# Recognition of Yersinia pestis secreted chorismate mutase by a nanobody

Target, the chorismate mutase domain of Yersinia pestis secreted chorismate mutase: QQCGQTAPLINERLSYMKDVAGYKAENHLPIEDRIQEEKVINSAMAQAESLGLNGESIKPLMVAQINAAKAIQYRYR

Starting nanobody, numbered sequentially along the chain: QLQLVESGGGLVQAGGSMRLSCAASRNIETFPMGWHRQAPGKQRELVAKIVIGRTNYADSVKGRFTISRDNTKNTVYLQMNSLKVEDTAVYYCAAEDFDTLVEYWGQGTQVTVSS

Modelled complex:
Amino acid sequence: QQCGQTAPLINERLSYMKDVAGYKAENHLPIEDRIQEEKVINSAMAQAESLGLNGESIKPLMVAQINAAKAIQYRYR
Amino acid sequence: QLQLVESGGGLVQAGGSMRLSCAASRNIETFPMGWHRQAPGKQRELVAKIVIGRTNYADSVKGRFTISRDNTKNTVYLQMNSLKVEDTAVYYCAAEDFDTLVEYWGQGTQVTVSS
Repeated sequence: QQCGQTAPLINERLSYMKDVAGYKAENHLPIEDRIQEEKVINSAMAQAESLGLNGESIKPLMVAQINAAKAIQYRYR
Repeated sequence: QLQLVESGGGLVQAGGSMRLSCAASRNIETFPMGWHRQAPGKQRELVAKIVIGRTNYADSVKGRFTISRDNTKNTVYLQMNSLKVEDTAVYYCAAEDFDTLVEYWGQGTQVTVSS
């Protein structure tokens, strides 16, 4: 039951990601912005620390998430 | 980082119209943008979403609400027509960065529809 509902939402999100990647390709916009990525990672680590979690433990998860997001976009260019 | 600031809310009579604005601190051209609302005692719900040129609406607002975007002003709008008391809620602007999958939220703006 839950898996069925989750699967349609994931497919819809991937469709939106395809639209964004296609738009970036047509308009010669970059997928990667290393400065912005670092800011997002540092902000997530700081927020984790404020909640009592280990910020260094969060960093690999954020890096993996960012890399996955970029890989999806490159797939649809 | 992206900051979002909503404006345009207030008091309006049922049947009336109101336009909300969401000013972004940087270019939002490639960001999925959405409006959500939370009525007292209820869960926050998606009202409208715009991704590039594609729009989507909650069933309860279709035909009455229109989301639009002006990339030159880094602003997203929600035009609300034929307002009902049931539309009373705090309206939030949200953005998703598909490069990082991080979501950004504004502080919200109150819309009150009186009968």

Nothing here is measured; all structures and outcomes are computed predictions.

Mutant 1. With Glu96→Asp/Phe98→Leu/Leu101→Asn, all in CDR3, the nanobody is predicted to bind better than the starting design. Asp96 keeps the salt bridge to target Arg13. Leu98 covers the same target patch as phenylalanine (Arg13, Tyr16, Met17 and Val20), though a backbone hydrogen bond to target Gln73 disappears. Asn101 trades contact with target Ala69 for a hydrogen bond to Arg13. Smaller side chains may fit this surface more easily, but no mutation is isolated. The mutant becomes the baseline.

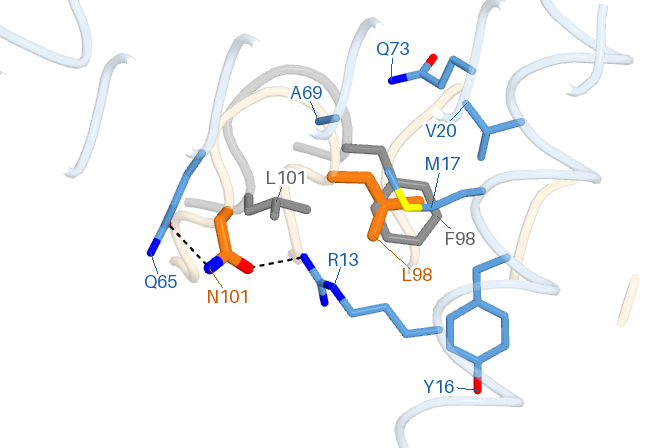
Phe98→Leu and Leu101→Asn, old side chains gray and new ones orange, with target residues including Arg13, Tyr16 and Gln65 in blue. Dashes in these pictures mark polar contacts in a single prediction; the description keeps to bonds found in a majority of the models.

Mutant 2. Val51→Ile, in CDR2, leaves predicted binding about the same. Either side chain rests against target Tyr16, so the extra carbon appears to add little. Binder Lys49 gains polar contacts with target Glu12 and Tyr16, while binder Gln1 loses its contacts with target Lys39 and Val40. The baseline stands.

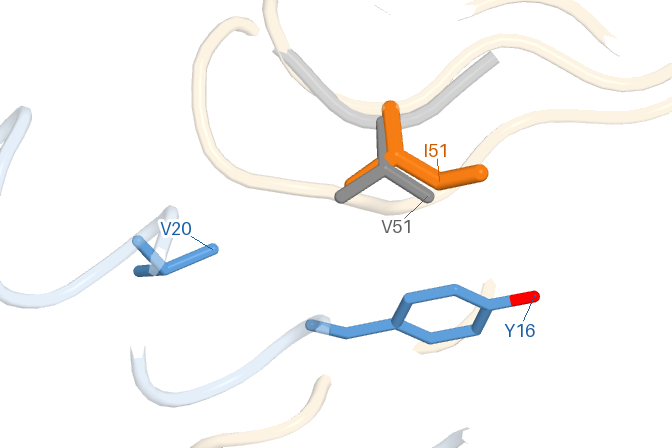
Val51→Ile beside target Tyr16 and Val20.

Mutant 3. Pro32→Leu/Asp96→Glu/Leu98→Phe underperforms the baseline in silico and is dropped. In CDR1, Leu32 touches target Tyr16 as proline does. The CDR3 reversions keep their target partners and restore the backbone bond to Gln73. These contacts do not explain the decline, although the larger CDR3 side chains may fit less comfortably.

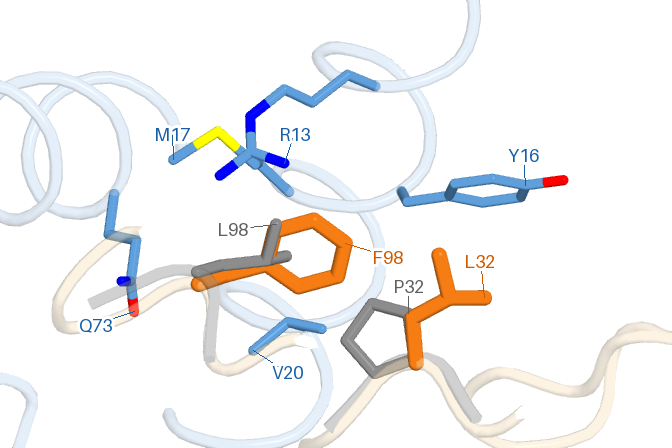
Leu98→Phe and Pro32→Leu with target Arg13, Tyr16, Met17, Val20 and Gln73.

Mutant 4. Predicted binding is essentially unchanged by Val51→Ile/Ile52→Leu, and neither mutation is kept. Ile51 still meets target Tyr16, and Leu52 takes over isoleucine's contacts with target Asp19, Val20 and Tyr23. Both exchanges preserve the aliphatic character of this stretch of CDR2.

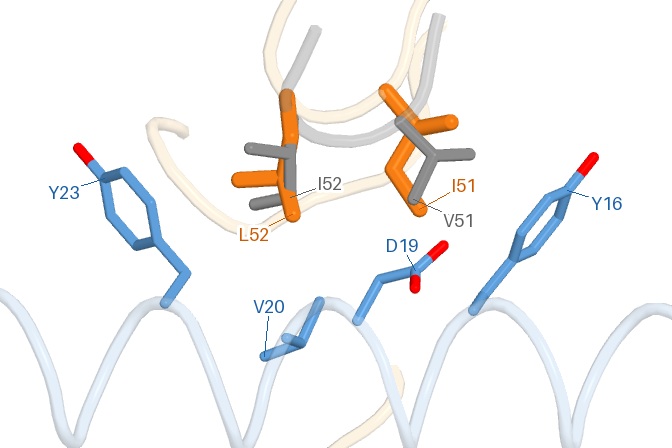
Ile52→Leu and Val51→Ile with target Tyr16, Asp19, Val20 and Tyr23.

Mutant 5. Thr30→Asn/Val51→Phe/Asn101→Glu is predicted to bind far worse and is discarded. In the baseline, Thr30 lies against target Val20, Tyr23 and Lys24, Val51 against Tyr16, and Asn101 against Gln65. The mutant cannot be placed reliably, so its contacts are unknown. A more polar residue at 30, a bulky ring at 51 or a charge at 101 could each be responsible.

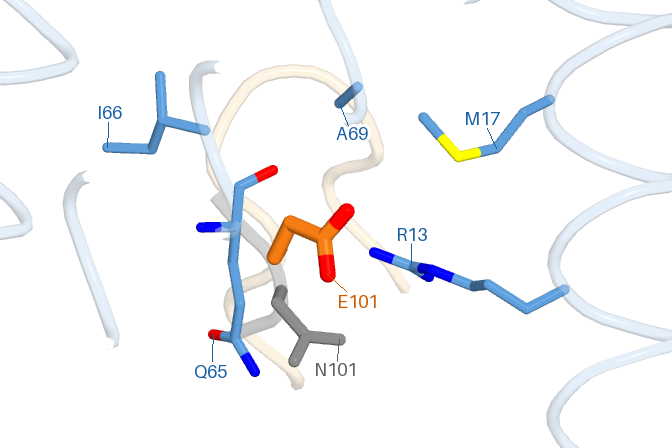
Asn101→Glu with target residues including Arg13, Gln65 and Ala69.

Mutant 6. Ile52→Tyr performs about as well as the baseline in silico and is not adopted. The ring meets the same target residues as isoleucine, Asp19, Val20 and Tyr23, suggesting that the site has room for an aromatic group without rewarding it.

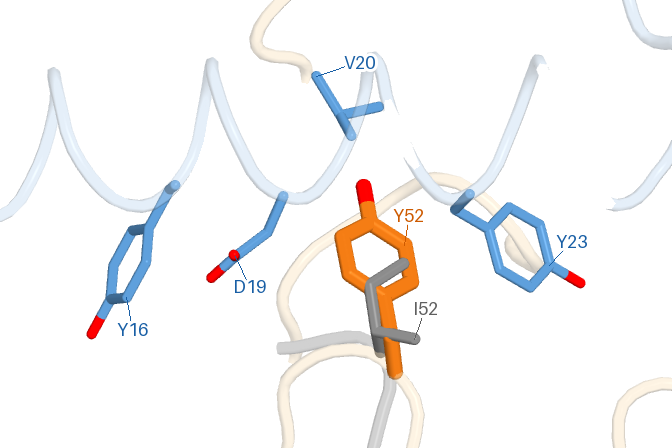
Ile52→Tyr beside target Tyr16, Asp19, Val20 and Tyr23.

Mutant 7. For Glu29→Leu/Arg54→His/Asp96→Trp, predicted binding is weaker, and the baseline stays. Leu29 still touches target Tyr23 but cannot hydrogen-bond through its side chain. His54 only grazes target Asp19, arginine's salt-bridge partner. Trp96 spreads over target Pro8, Arg13 and Tyr16 at the cost of the salt bridge to Arg13. The added packing apparently fails to repay the lost polar interactions.

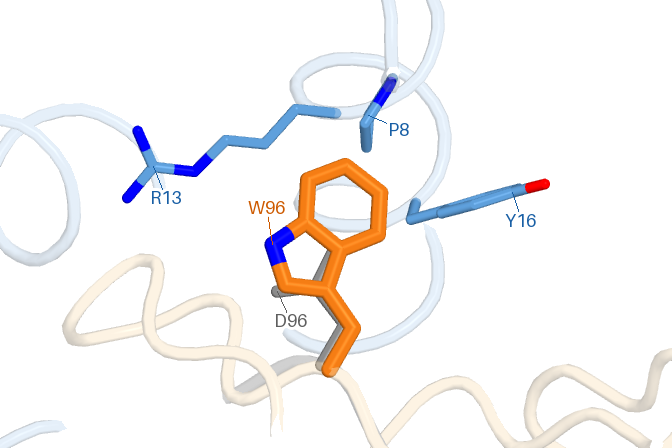
Asp96→Trp with target Pro8, Arg13 and Tyr16.

Mutant 8. Glu29→Ile/Arg54→Asn/Leu98→Ala is predicted to bind worse and is set aside. Ile29 gives up the hydrogen bond to target Tyr23, and Asn54 reduces the salt bridge with target Asp19 to a hydrogen bond. Ala98 touches target Tyr16 and bonds to Arg13 through its backbone, but no longer reaches Met17 or Val20. Lost charge pairing and lost hydrophobic cover are both plausible causes.

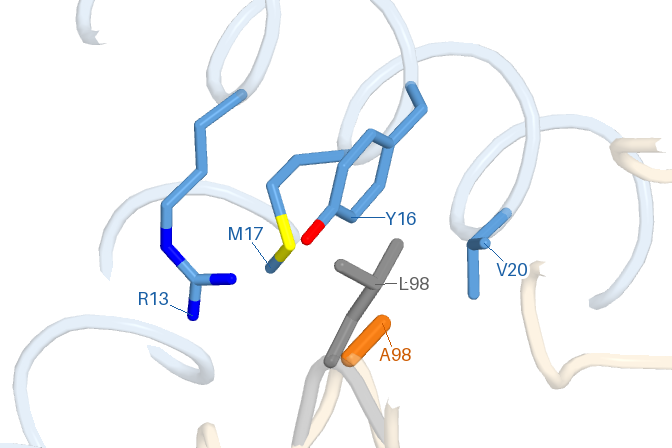
Leu98→Ala with target Arg13, Tyr16, Met17 and Val20.

Mutant 9. Asn101→Gly slightly outperforms the baseline in silico and replaces it. Glycine forfeits the hydrogen bond to target Arg13 and scarcely reaches target Gln65, so the contacts do not account for the gain. Its backbone freedom may let CDR3 settle more easily.

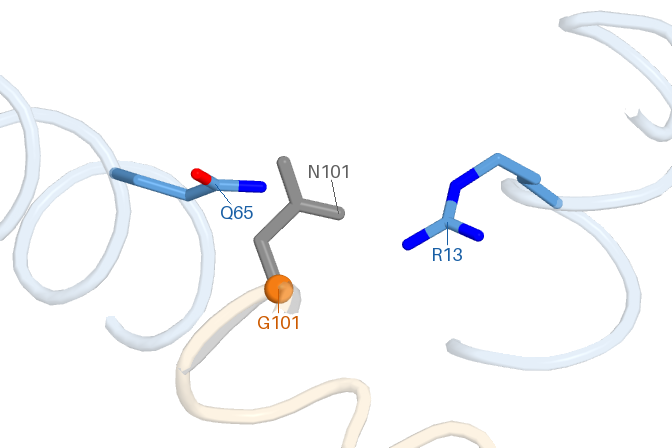
Asn101→Gly beside target Arg13 and Gln65.

Mutant 10. Val51→Ile, now on the Gly101 baseline, makes no appreciable difference to predicted binding. Contact with target Tyr16 persists, and binder Lys49 again pairs with target Glu12 without a net benefit. Valine is retained.

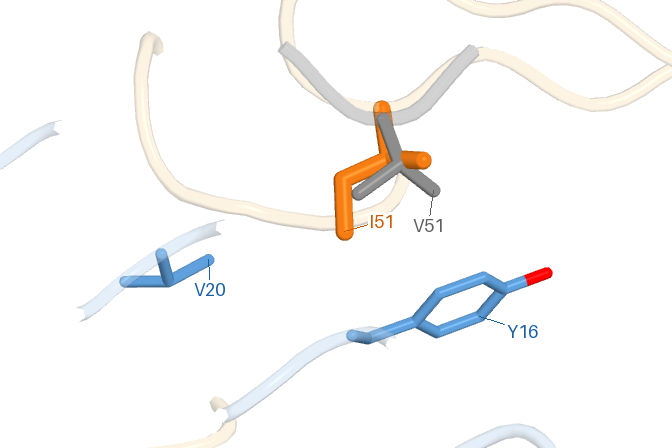
Val51→Ile with target Tyr16 and Val20.

Mutant 11. With Pro32→Tyr/Asp99→Leu, predicted binding is weaker, and the pair is rejected. Tyr32 maintains contact with target Tyr16. In CDR3, Asp99 forms a salt bridge with target Lys24 and a hydrogen bond with Gln73, whereas Leu99 makes neither and lies against target Glu37, Ile66 and Lys70. Losing the carboxylate seems the likelier cause, though it is not tested alone.

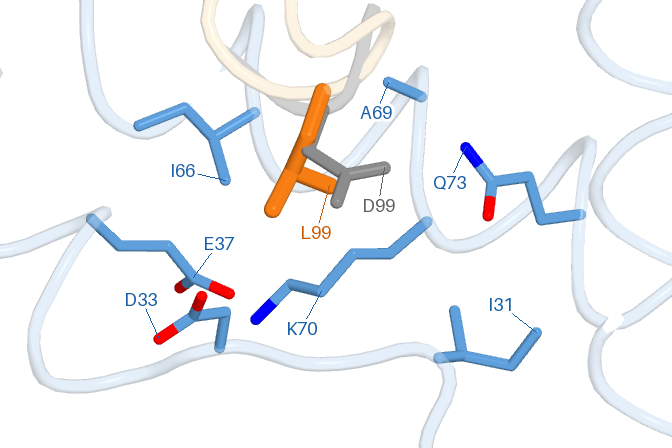
Asp99→Leu with target residues including Glu37, Ile66, Lys70 and Gln73.

Mutant 12. Pro32→Leu/Thr55→Ile is predicted to bind better and becomes the baseline. Leu32 takes proline's place against target Tyr16, while position 55 in CDR2 has no persistent target contact before or after. Binder Arg54 now leans on Tyr16, and binder Lys49 exchanges packing on that residue for a hydrogen bond to it and a salt bridge to target Glu12. The fit around Tyr16 may improve, but neither mutation can take sole credit, and Leu32 also appears in the unfavorable mutant 3.

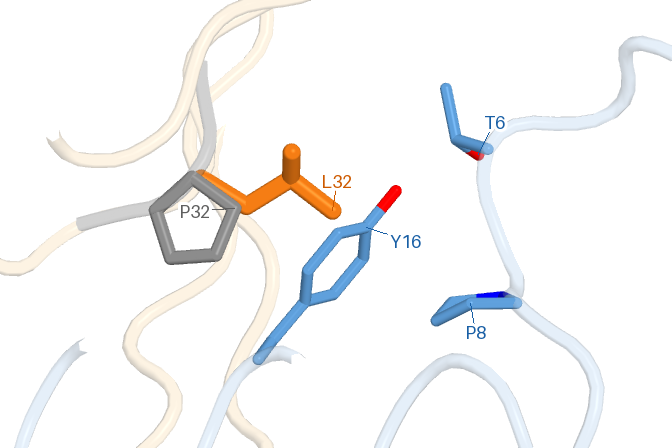
Pro32→Leu with target Thr6, Pro8 and Tyr16.

Mutant 13. On its own, Ile52→Leu probably underperforms in silico, so isoleucine stays. Both isomers touch target Asp19, Val20 and Tyr23, and the contacts offer no clear reason for a difference.

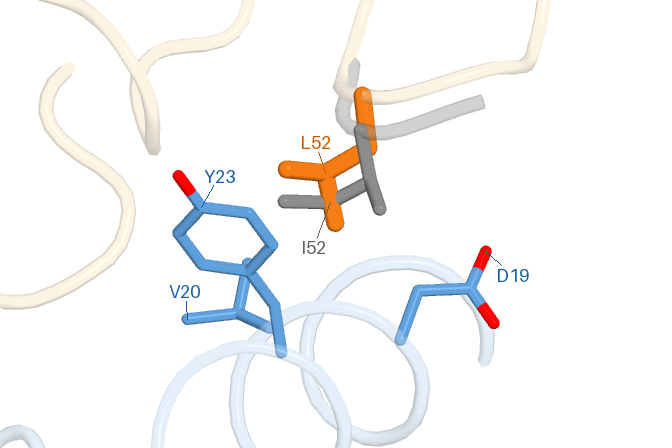
Ile52→Leu beside target Asp19, Val20 and Tyr23.

Mutant 14. Predicted binding is far weaker for Ile52→His/Arg54→Leu/Asp97→Trp, which is discarded. No dependable bound arrangement emerges, so any explanation is tentative. Leucine cannot reproduce the Arg54 salt bridge to target Asp19 or its hydrogen bond to target Ser15. Histidine brings polarity to a packing site, and tryptophan adds bulk where Asp97 only brushes target Arg13.

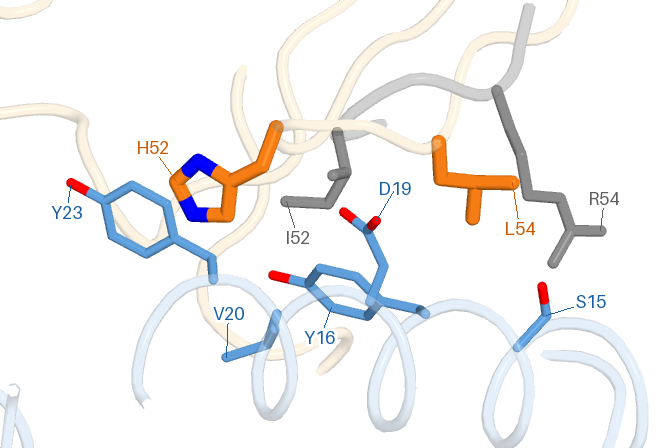
Arg54→Leu and Ile52→His with target Ser15, Tyr16, Asp19, Val20 and Tyr23.

Mutant 15. Glu29→Ile/Val51→Leu/Gly101→Asn roughly matches the baseline in silico and is not carried forward. The nanobody shifts on the target, with Leu51 reaching target Val20 as binder Ile52 leaves it. The hydrogen bond from position 29 to target Tyr23 is lost, and that from Asn101 to target Arg13 returns. These changes may offset one another.

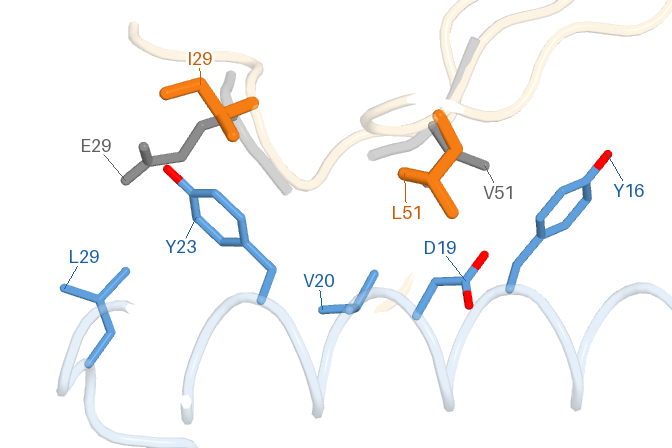
Val51→Leu and Glu29→Ile with target residues including Tyr16, Val20 and Tyr23.

Mutant 16. With Glu29→Val/Ile52→Leu/Gly101→Asn, predicted binding stays about level and the baseline holds. Val29 touches target Tyr23 without a hydrogen bond, Leu52 keeps isoleucine's partners, and Asn101 bonds to target Arg13. Together with mutant 15, this suggests that the Glu29 hydrogen bond is dispensable, and that mutants 7 and 8 suffer mainly from their other mutations.

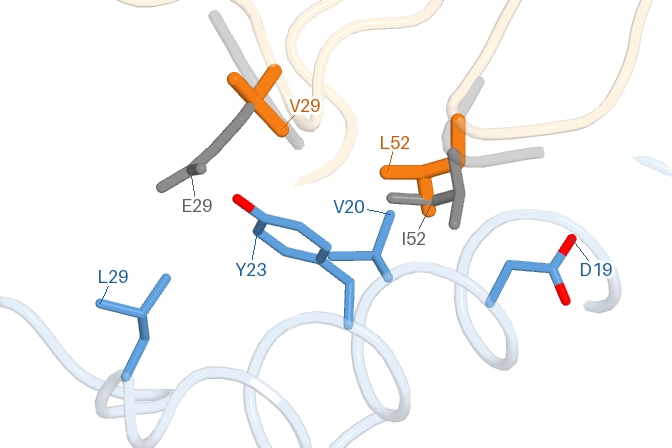
Ile52→Leu and Glu29→Val with target residues including Asp19, Val20 and Tyr23.

Mutant 17. Lys49→Val/Ile52→Trp/Thr100→Tyr underperforms in silico and is dropped. Val49 touches target Thr6 but loses lysine's polar links to Glu12 and Tyr16. Trp52, despite its size, retains only target Tyr23. Tyr100 keeps threonine's contacts with target Val40 and Ile66 and adds Gln36 and Glu37. The broader CDR3 footprint may be insufficient to offset the losses in CDR2.

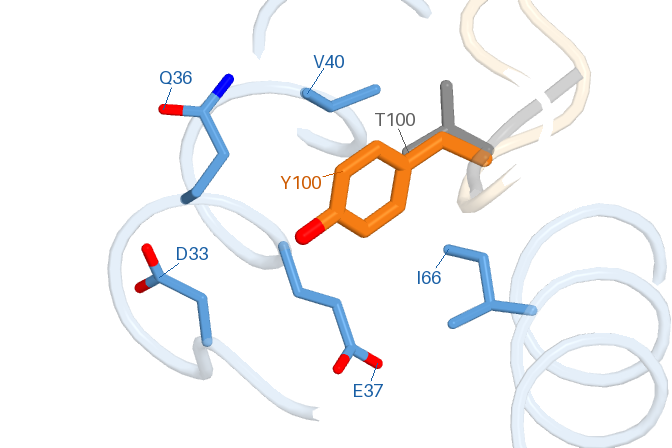
Thr100→Tyr with target Asp33, Gln36, Glu37, Val40 and Ile66.

Mutant 18. Arg26→Gln, in CDR1, has little effect on predicted binding and is not kept. Both side chains merely skim target Gln36, consistent with a peripheral position whose charge matters little.

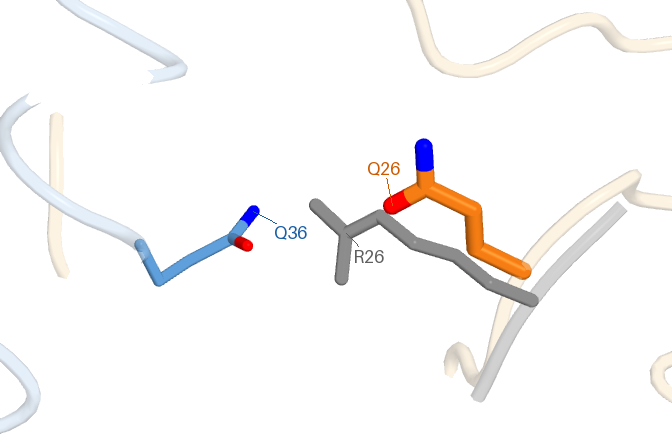
Arg26→Gln beside target Gln36.

Mutant 19. Glu29→Trp/Asp99→Trp/Tyr104→Gly is predicted to bind far worse, leaving the baseline in place. The mutant's placement is too uncertain to assign contacts. Trp99 removes the carboxylate that engages target Lys24 and Gln73, and Trp29 adds bulk at a position facing target Tyr23. Tyr104 hardly meets target Val40 but may support the shape of CDR3. These possible causes cannot be separated.

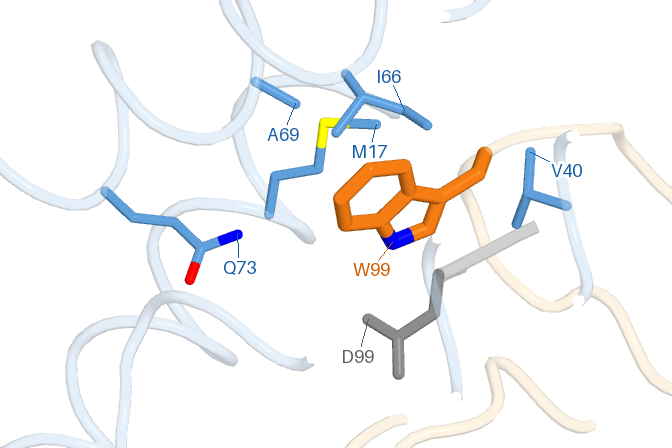
Asp99→Trp, with the old binder laid onto the new pose, near target Met17, Val40, Ile66, Ala69 and Gln73.

The best design overall is mutant 12: QLQLVESGGGLVQAGGSMRLSCAASRNIETFLMGWHRQAPGKQRELVAKIVIGRINYADSVKGRFTISRDNTKNTVYLQMNSLKVEDTAVYYCAADDLDTGVEYWGQGTQVTVSS

It carries Pro32→Leu/Thr55→Ile/Glu96→Asp/Phe98→Leu/Leu101→Gly and is predicted to bind far better than the starting nanobody, with moderate confidence in the modelled interface.

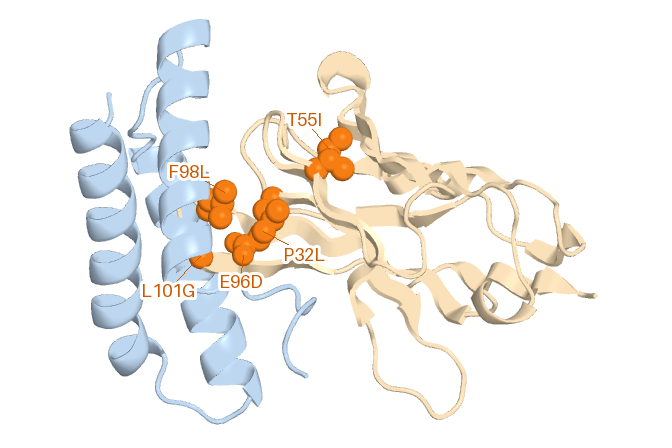
The final complex, with the target pale blue, the binder pale orange and side chains that differ from the start as orange spheres.

The predictions favor moderately sized side chains over the helical target surface bearing Tyr16, Met17, Val20 and Tyr23. Binder Thr30, Leu32, Val51, Ile52 and Leu98 supply this cover, while Thr100 meets target Val40 and Ile66. Around it they favor complementary charges: binder Lys49 and Arg54 opposite target Glu12 and Asp19, and binder Asp96 and Asp99 opposite target Arg13 and Lys24. Glycine is slightly preferred to asparagine at binder position 101, and Ile55 is favored together with Leu32. Binder position 26 tolerates glutamine, 29 and 51 accept several aliphatic residues, and 52 accepts tyrosine, all without gain.

The changes to avoid are removing those salt bridges, trimming Leu98 to alanine, and introducing large aromatic residues alongside other interface mutations. Every mutant that neutralizes one of those charged binder residues is predicted to bind worse, although each carries other mutations too, so the overall pattern is firmer than the case for any single position.